A binder for this site has to cover greasy side chains while living alongside charged ones. The target, an ester cyclase from a Chloroflexota bacterium, presents a face of beta strands where valines, isoleucines and a tryptophan lie among acidic and basic residues. Burying the nonpolar groups is generally favorable, but taking water away from a charge is costly unless a partner replaces it.

The target sequence: MSATNKEIARRFYEEVENQGRLDLIDELIAPDFRDVFNSSAFGPAVGREGIRNLVINLRKRPDFHIEIEDLIAEDDKVVMRMPRGVEVLRIVNGRIAERWVIIDRSPHPA

The starting minibinder, 78 residues long: SDADRIKEQLRRPIEILKLIMRVLKRILKRVKRMLREDPDGDDRRREALENEAEGIERLIEGADMLEEFVERRLERVN

Predicted complex (target, then binder):
């Protein structure tokens, strides 16, 4: 349950965002997905197409990389900590439905 | 009602910010324990752990300030 949610989150960050596996979006992202809060230049994303376009644009930056420092699942949410911020994913029926992105005021590549 | 919708929109960020702070505090406890259990350890490792703890503390402080701000806005929606 929370181990499964943690793996869903890890696959999104590692395989979709870091590796560009856009073919996994329908499996990992809910069709009604939305960024509830996202301060990045490329957000907020809505729906699977929004995530697809966001990831395409993020990966145009040659130094883009998500470095997961902690990944913690609790109930229906997964908290991911990276050097410059925190993201929270809400997972519903095995798919990411909502996201919050909070940045540590440093420039963000995307 | 519009007031009920606004209240719900404000409550969700509050709950997320509280979750973030709870998780970050748990991680901070782990880091501080590692520092206590190796007080004479490698200077490079100690510095890295201290920098990690400081960064987590800044994220907690930012989340706390934002949570308080949203709480005050929620209280004004009557």
């Amino acid at each position: 349950m929370s181990a499964t949610n943690k793996e869903i989150a890890r696959r999104f960050y590692e395989e979709v965002e870091n590796q560009g596996r856009l073919d996994l979006i329908d499996e990992l992202i809910a069709p009604d997905f939305r960024d509830v809060f996202n301060s990045s230049a490329f957000g907020p994303a809505v729906g699977r197409e929004g995530i697809r376009n966001l990831v395409i644009n993020l990966r145009k930056r040659p130094d883009f990389h998500i470095e997961i420092e902690d990944l913690i699942a609790e109930d229906d949410k997964v908290v991911m900590r990276m050097p410059r911020g925190v993201e929270v994913l809400r997972i519903v029926n095995g798919r990411i439905a909502e996201r919050w992105v909070i940045i540590d005021r440093s420039p963000h590549p995307a | 009602s519009d007031a009920d919708r606004i209240k719900e929109q404000l409550r969700r960020p509050i709950e997320i910010l509280k979750l973030i702070m709870r998780v970050l505090k748990r991680i901070l406890k782990r880091v501080k324990r590692m520092l206590r259990e190796d007080p004479d350890g490698d200077d490079r490792r100690r510095e890295a752990l201290e920098n990690e703890a400081e960064g987590i503390e800044r994220l907690i402080e930012g989340a706390d300030m934002l949570e308080e701000f949203v709480e005050r806005r929620l209280e004004r929606v009557n």

At the start, the binder's first helix laid Ile16, Leu19, Ile20, Val23, Leu24 and Ile27 across the strands. Its Arg12, Arg22 and Arg30 formed salt bridges with the target's Glu98, Glu74 and Asp70, respectively, while the second helix reached target Arg81 and Asp104. A script made each new design by changing the running best. All structures and binding effects here are computed estimates that only experiments could confirm.

With glutamate 52 changed to alanine and isoleucine 56 to leucine, predicted affinity moved downward. Both second-helix residues had met target Arg81, Glu52 through a salt bridge and Ile56 through packing. The variant could not be placed reliably on the target. Losing the charge pair is a plausible cause, but the two changes were not tested separately.

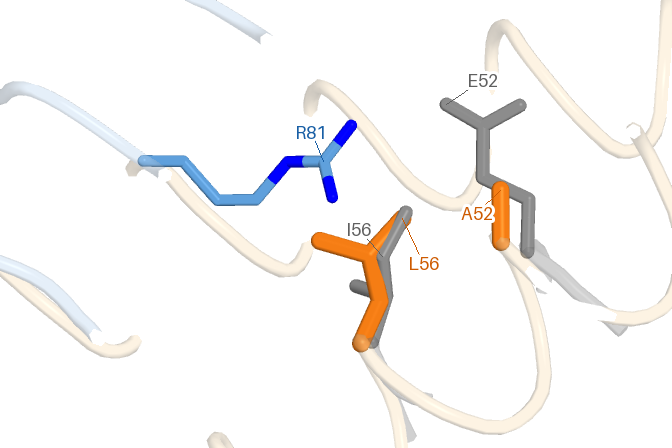
Glutamate 52 to alanine and isoleucine 56 to leucine beside target Arg81, with old side chains gray, new ones orange and target residues blue. These views use one predicted model apiece and draw its polar contacts as dashes; the description keeps to bonds found in a majority of the models.

Relative to the running best, a design changing glutamate 15 to serine was predicted to bind about the same. Neither side chain at this first-helix position kept a lasting contact with the target. Binder Ile20 lost touch with target Ile102 at no apparent cost, and the change was not kept.

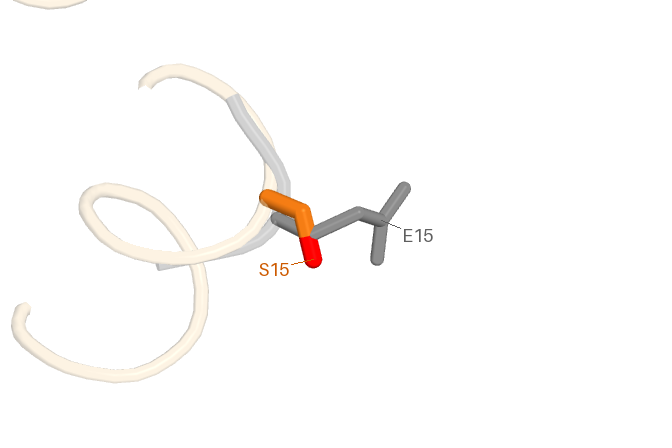
Glutamate 15 to serine, with no target residue near enough to draw.

The binder bearing leucine 19 to isoleucine was expected to engage the target less tightly than the running best. Leu19 had rested against target Lys77 and Val79, and the variant had no dependable binding geometry. Isoleucine is the same size but branches closer to the backbone, which suggests that shape mattered here.

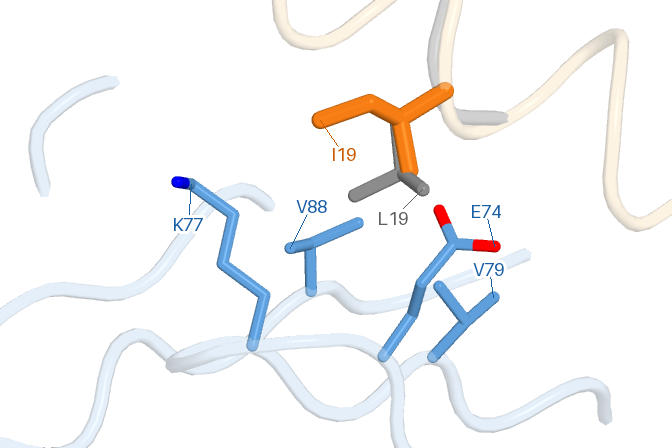
Leucine 19 to isoleucine, laid onto the earlier design's pose, with target Glu74, Lys77, Val79 and Val88.

The leucine 59 to asparagine substitution reduced computed affinity. Leu59, on the second helix, had leaned on Asp104 in a target loop. A shorter, polar side chain may have offered too little packing surface, although the modelled complex was too uncertain to show this.

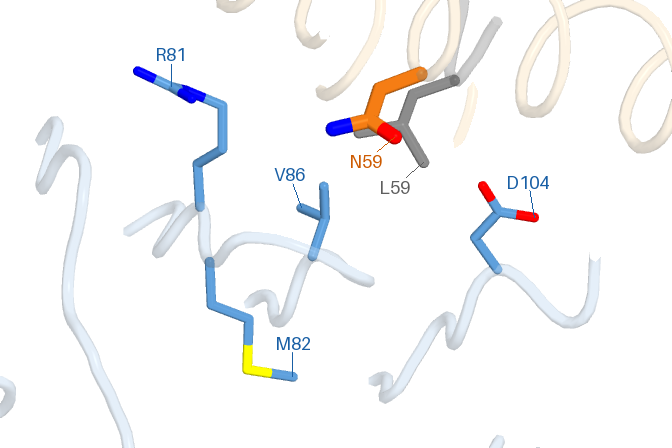
Leucine 59 to asparagine, with target Arg81, Met82, Val86 and Asp104.

When isoleucine 20 was changed to methionine, predicted affinity moved sharply upward. Ile20 had touched target Val86, Val88 and Ile102, and methionine kept these while also reaching Trp100. Its longer, flexible chain probably filled this nonpolar patch more completely. Elsewhere, binder Leu24 gained contact with target Val86, and binder Arg58 with target Asp104. This design became the running best.

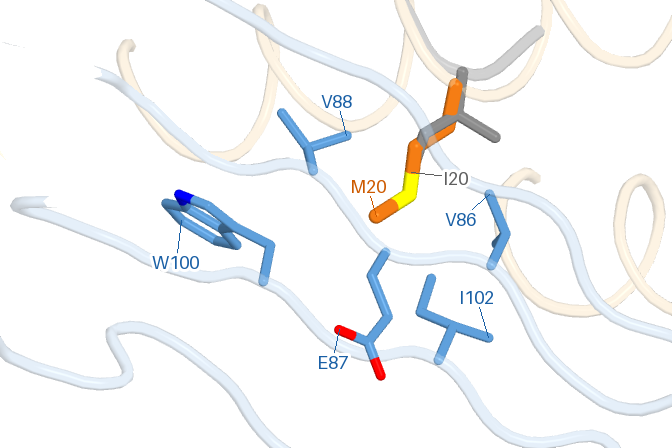
Isoleucine 20 to methionine, with target Val86, Glu87, Val88, Trp100 and Ile102.

Compared with that design, one changing valine 23 to phenylalanine was predicted to bind far worse. The ring kept valine's contacts with target Ile72 and Val79 and added Asp70. However, binder Ile27 came off target Ile72, and binder Glu52 and Leu59 stopped packing against target Arg81. The extra bulk seems to have spoiled the fit of other side chains.

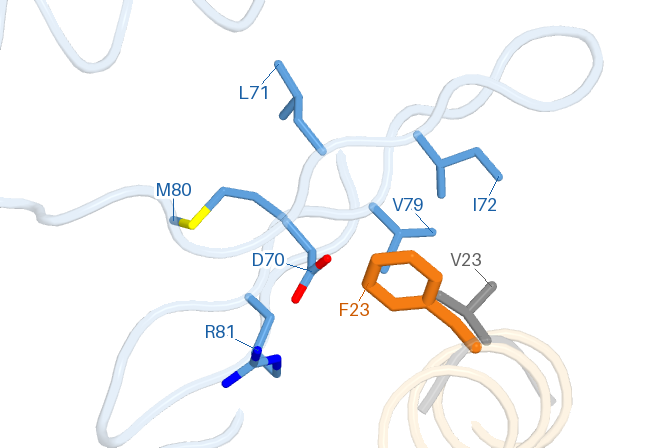
Valine 23 to phenylalanine, with target residues including Asp70, Ile72, Val79 and Arg81.

The binder bearing arginine 22 to glutamine was modelled as holding the target far less tightly than the running best. Arg22 had paired with target Glu74, a salt bridge that neutral glutamine cannot make. No trustworthy bound arrangement emerged, so the lost charge pair is a likely explanation only.

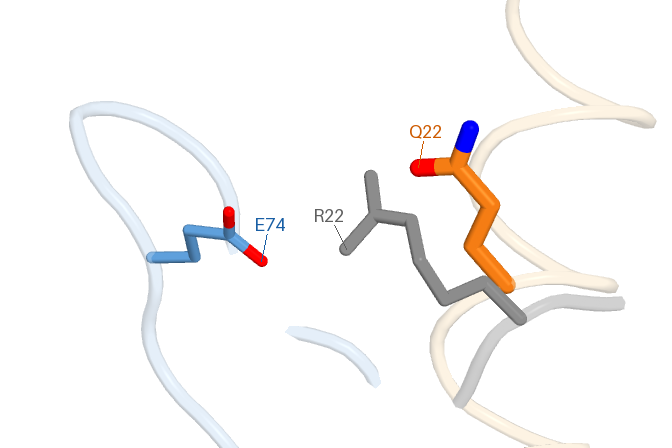
Arginine 22 to glutamine, with target Glu74.

The glycine 62 to leucine substitution enhanced predicted affinity. Glycine had made no consistent contact, whereas leucine reached from the second helix to target Ile102 and Asp104. It probably filled unused space, and leucine also tends to suit a helix better than glycine does. Leu62 joined Met20 in the running best.

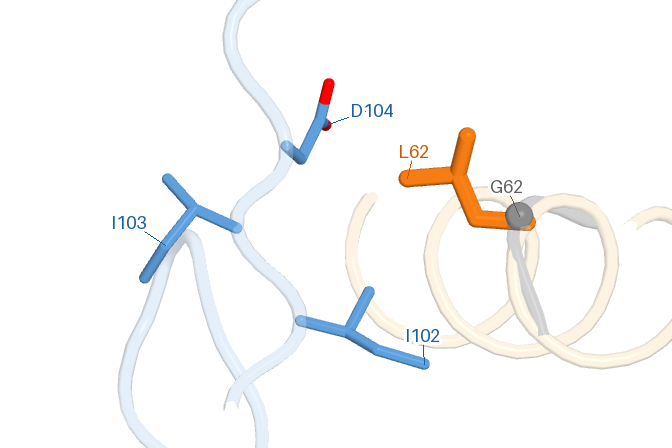
Glycine 62 to leucine, with target Ile102, Ile103 and Asp104.

Under the paired changes glutamate 54 to glutamine and leucine 66 to tyrosine, computed affinity hardly moved. Both sit on the second helix. Position 54 had no regular target partner before or after, and tyrosine lay against target Phe37 and Ile102 just as leucine had. Neither change was carried forward.

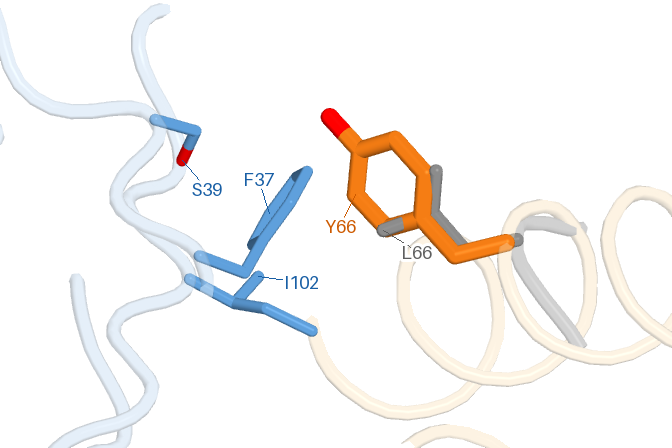
Leucine 66 to tyrosine, with target Phe37, Ser39 and Ile102.

Relative to the running best, a design combining leucine 19 to phenylalanine with arginine 58 to tyrosine was expected to bind far worse. Leu19 had fitted against target Lys77 and Val79, while Arg58 had touched target Asp104 and hydrogen-bonded to His108. The variant found no convincing placement. Crowding at 19, the loss of arginine's interactions at 58, or both could have been responsible.

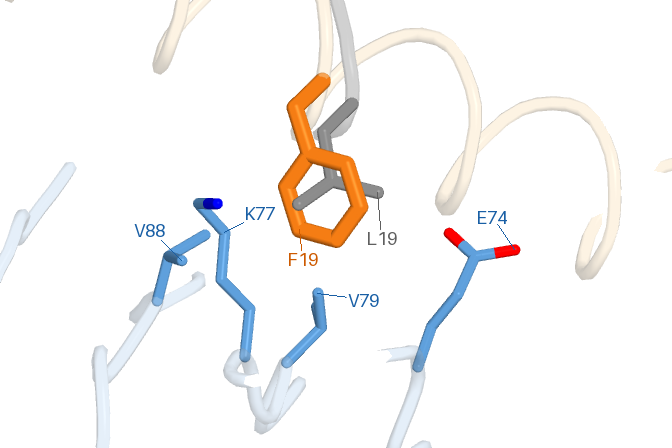
Leucine 19 to phenylalanine, with target Glu74, Lys77, Val79 and Val88.

The binder bearing leucine 19 to serine was predicted to grip the target far less tightly than the running best, and its position was again uncertain. Small, polar serine presumably could not cover target Val79 and the hydrocarbon stem of Lys77. Taken with the earlier replacements, this suggested a need for both leucine's greasiness and its shape.

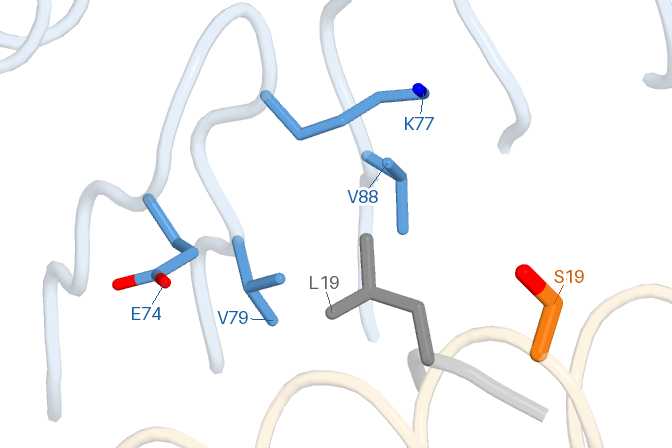
Leucine 19 to serine, with target Glu74, Lys77, Val79 and Val88.

Changing arginine 22 to histidine and arginine 30 to lysine greatly reduced modelled affinity. The salt bridges to target Glu74 and Asp70 disappeared, neither new residue found a stable partner, and the binder shifted, with its Leu59 leaving target Arg81. Histidine is shorter and mostly neutral, while lysine keeps the charge but lacks arginine's broad hydrogen-bonding tip. Either difference may have contributed.

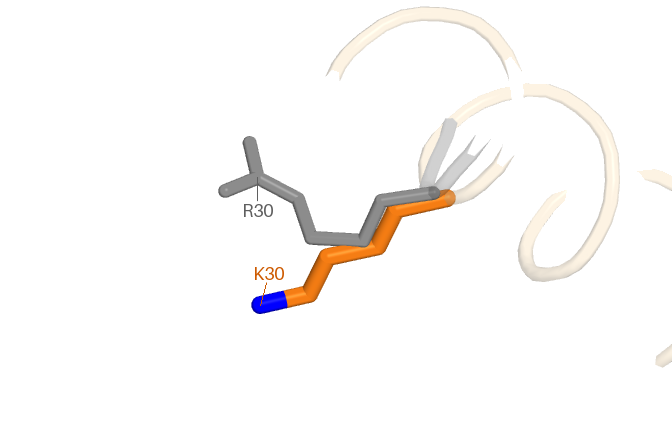
Arginine 30 to lysine, with the old binder laid onto the new pose and no target residue near enough to draw.

With proline 13 changed to asparagine and leucine 66 to lysine, predicted affinity moved upward. Pro13 had not engaged the target consistently, but Asn13 nestled against target Phe37 and hydrogen-bonded to Trp100. Binder Leu17 also reached Phe37, while Lys66 stayed on that ring and gave up target Ile102. Removing proline may have relaxed the first helix, though neither change can take the credit alone. Both entered the running best.

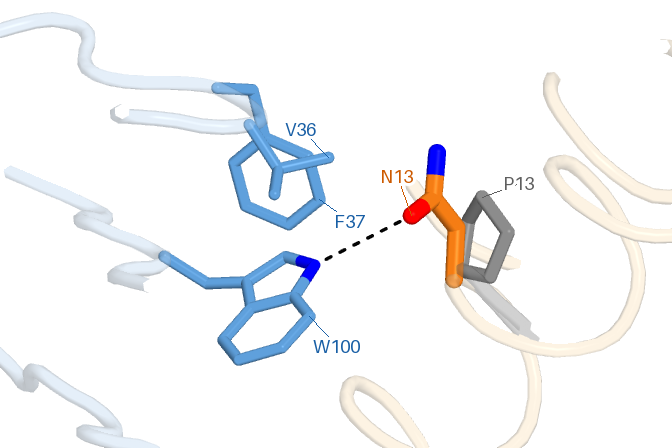
Proline 13 to asparagine, with target Val36, Phe37 and Trp100.

Against the new running best, a design with isoleucine 27 to asparagine and isoleucine 56 to tyrosine was computed to bind worse. Ile27 had covered target Asp70, Ile72 and Arg81, whereas asparagine only grazed Asp70 and Arg81. Tyr56 kept isoleucine's packing against Arg81 and added a hydrogen bond to it. Among other rearrangements, binder Val23 gained target Ile72, but binder Leu24 left target Val86 and binder Arg30 lost its salt bridge to Asp70. The losses apparently outweighed the gains.

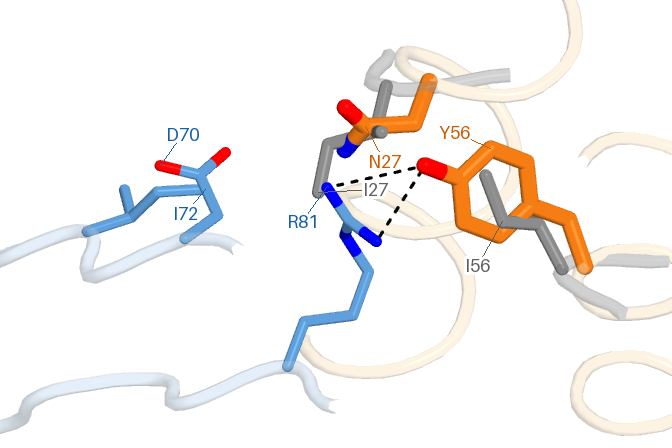
Isoleucine 27 to asparagine and isoleucine 56 to tyrosine, with target Asp70, Ile72 and Arg81.

The asparagine 13 to glutamine substitution was roughly neutral for predicted affinity. Glutamine lost the hydrogen bond to target Trp100 but touched Val36 as well as Phe37, and binder Met20 also met Phe37. That hydrogen bond therefore seemed dispensable, or replaceable by packing. The running best retained Asn13.

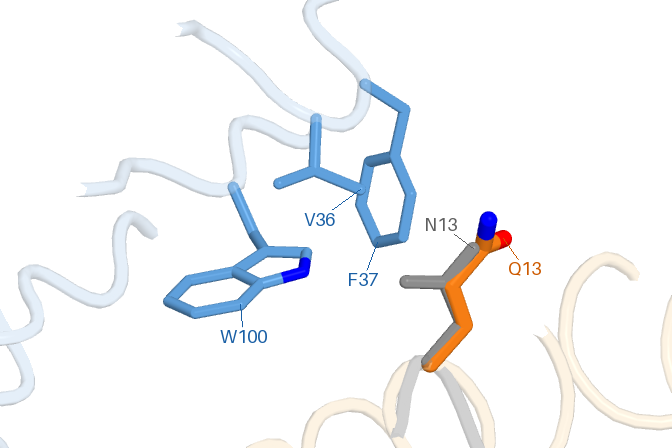
Asparagine 13 to glutamine, with target Val36, Phe37 and Trp100.

When leucine 59 was changed to glutamine, computed affinity fell. Leu59 by then lay against target Arg81 and Gly85. Glutamine contacted target Arg81 and Val86 and hydrogen-bonded to the backbone of Met82, while binder Ile27 lost Arg81 and binder Val23 gained target Ile72. The new bond may not have repaid the cost of taking an amide out of water, a reading that also fits the earlier asparagine.

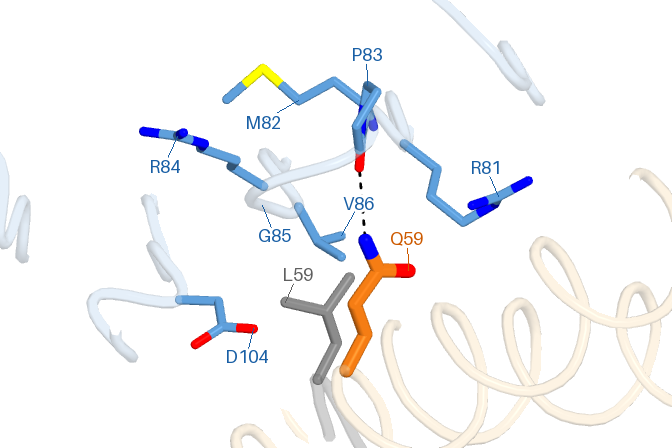
Leucine 59 to glutamine, with target residues including Arg81, Met82, Gly85 and Val86.

The best design overall had this sequence: SDADRIKEQLRRNIEILKLMMRVLKRILKRVKRMLREDPDGDDRRREALENEAEGIERLIELADMKEEFVERRLERVN

It carried proline 13 to asparagine, isoleucine 20 to methionine, glycine 62 to leucine and leucine 66 to lysine. It was predicted to bind far better than the start, with a confidently modelled interface.

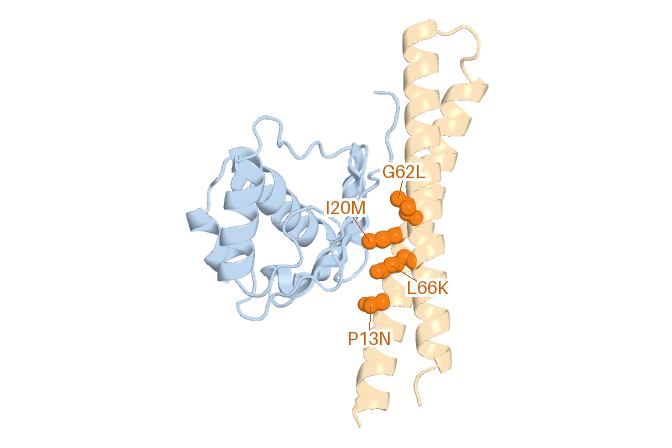
The whole final complex, with the target pale blue, the binder pale orange and side chains that differ from the start as orange spheres.

For this target, the predictions favored a closely fitted nonpolar stripe along the binder's first helix, at positions 16, 17, 19, 20, 23, 24 and 27. Where tested, that meant leucine at 19, flexible methionine at 20 to reach target Trp100, and compact valine at 23. Beside the stripe, they favored arginine at 22 facing target Glu74. On the second helix, they preferred leucine at 59 near target Arg81 and at 62 against target Ile102 and Asp104.

Paired changes gave less direct support for keeping binder Ile27, Arg30, Glu52, Ile56 and Arg58, and for an amide side chain at 13 together with lysine at 66 around target Phe37. The predictions argued against an aromatic ring at 23, a reshaped side chain at 19, polar replacements at 19 or 59, and giving up the salt bridges that flank the nonpolar patch.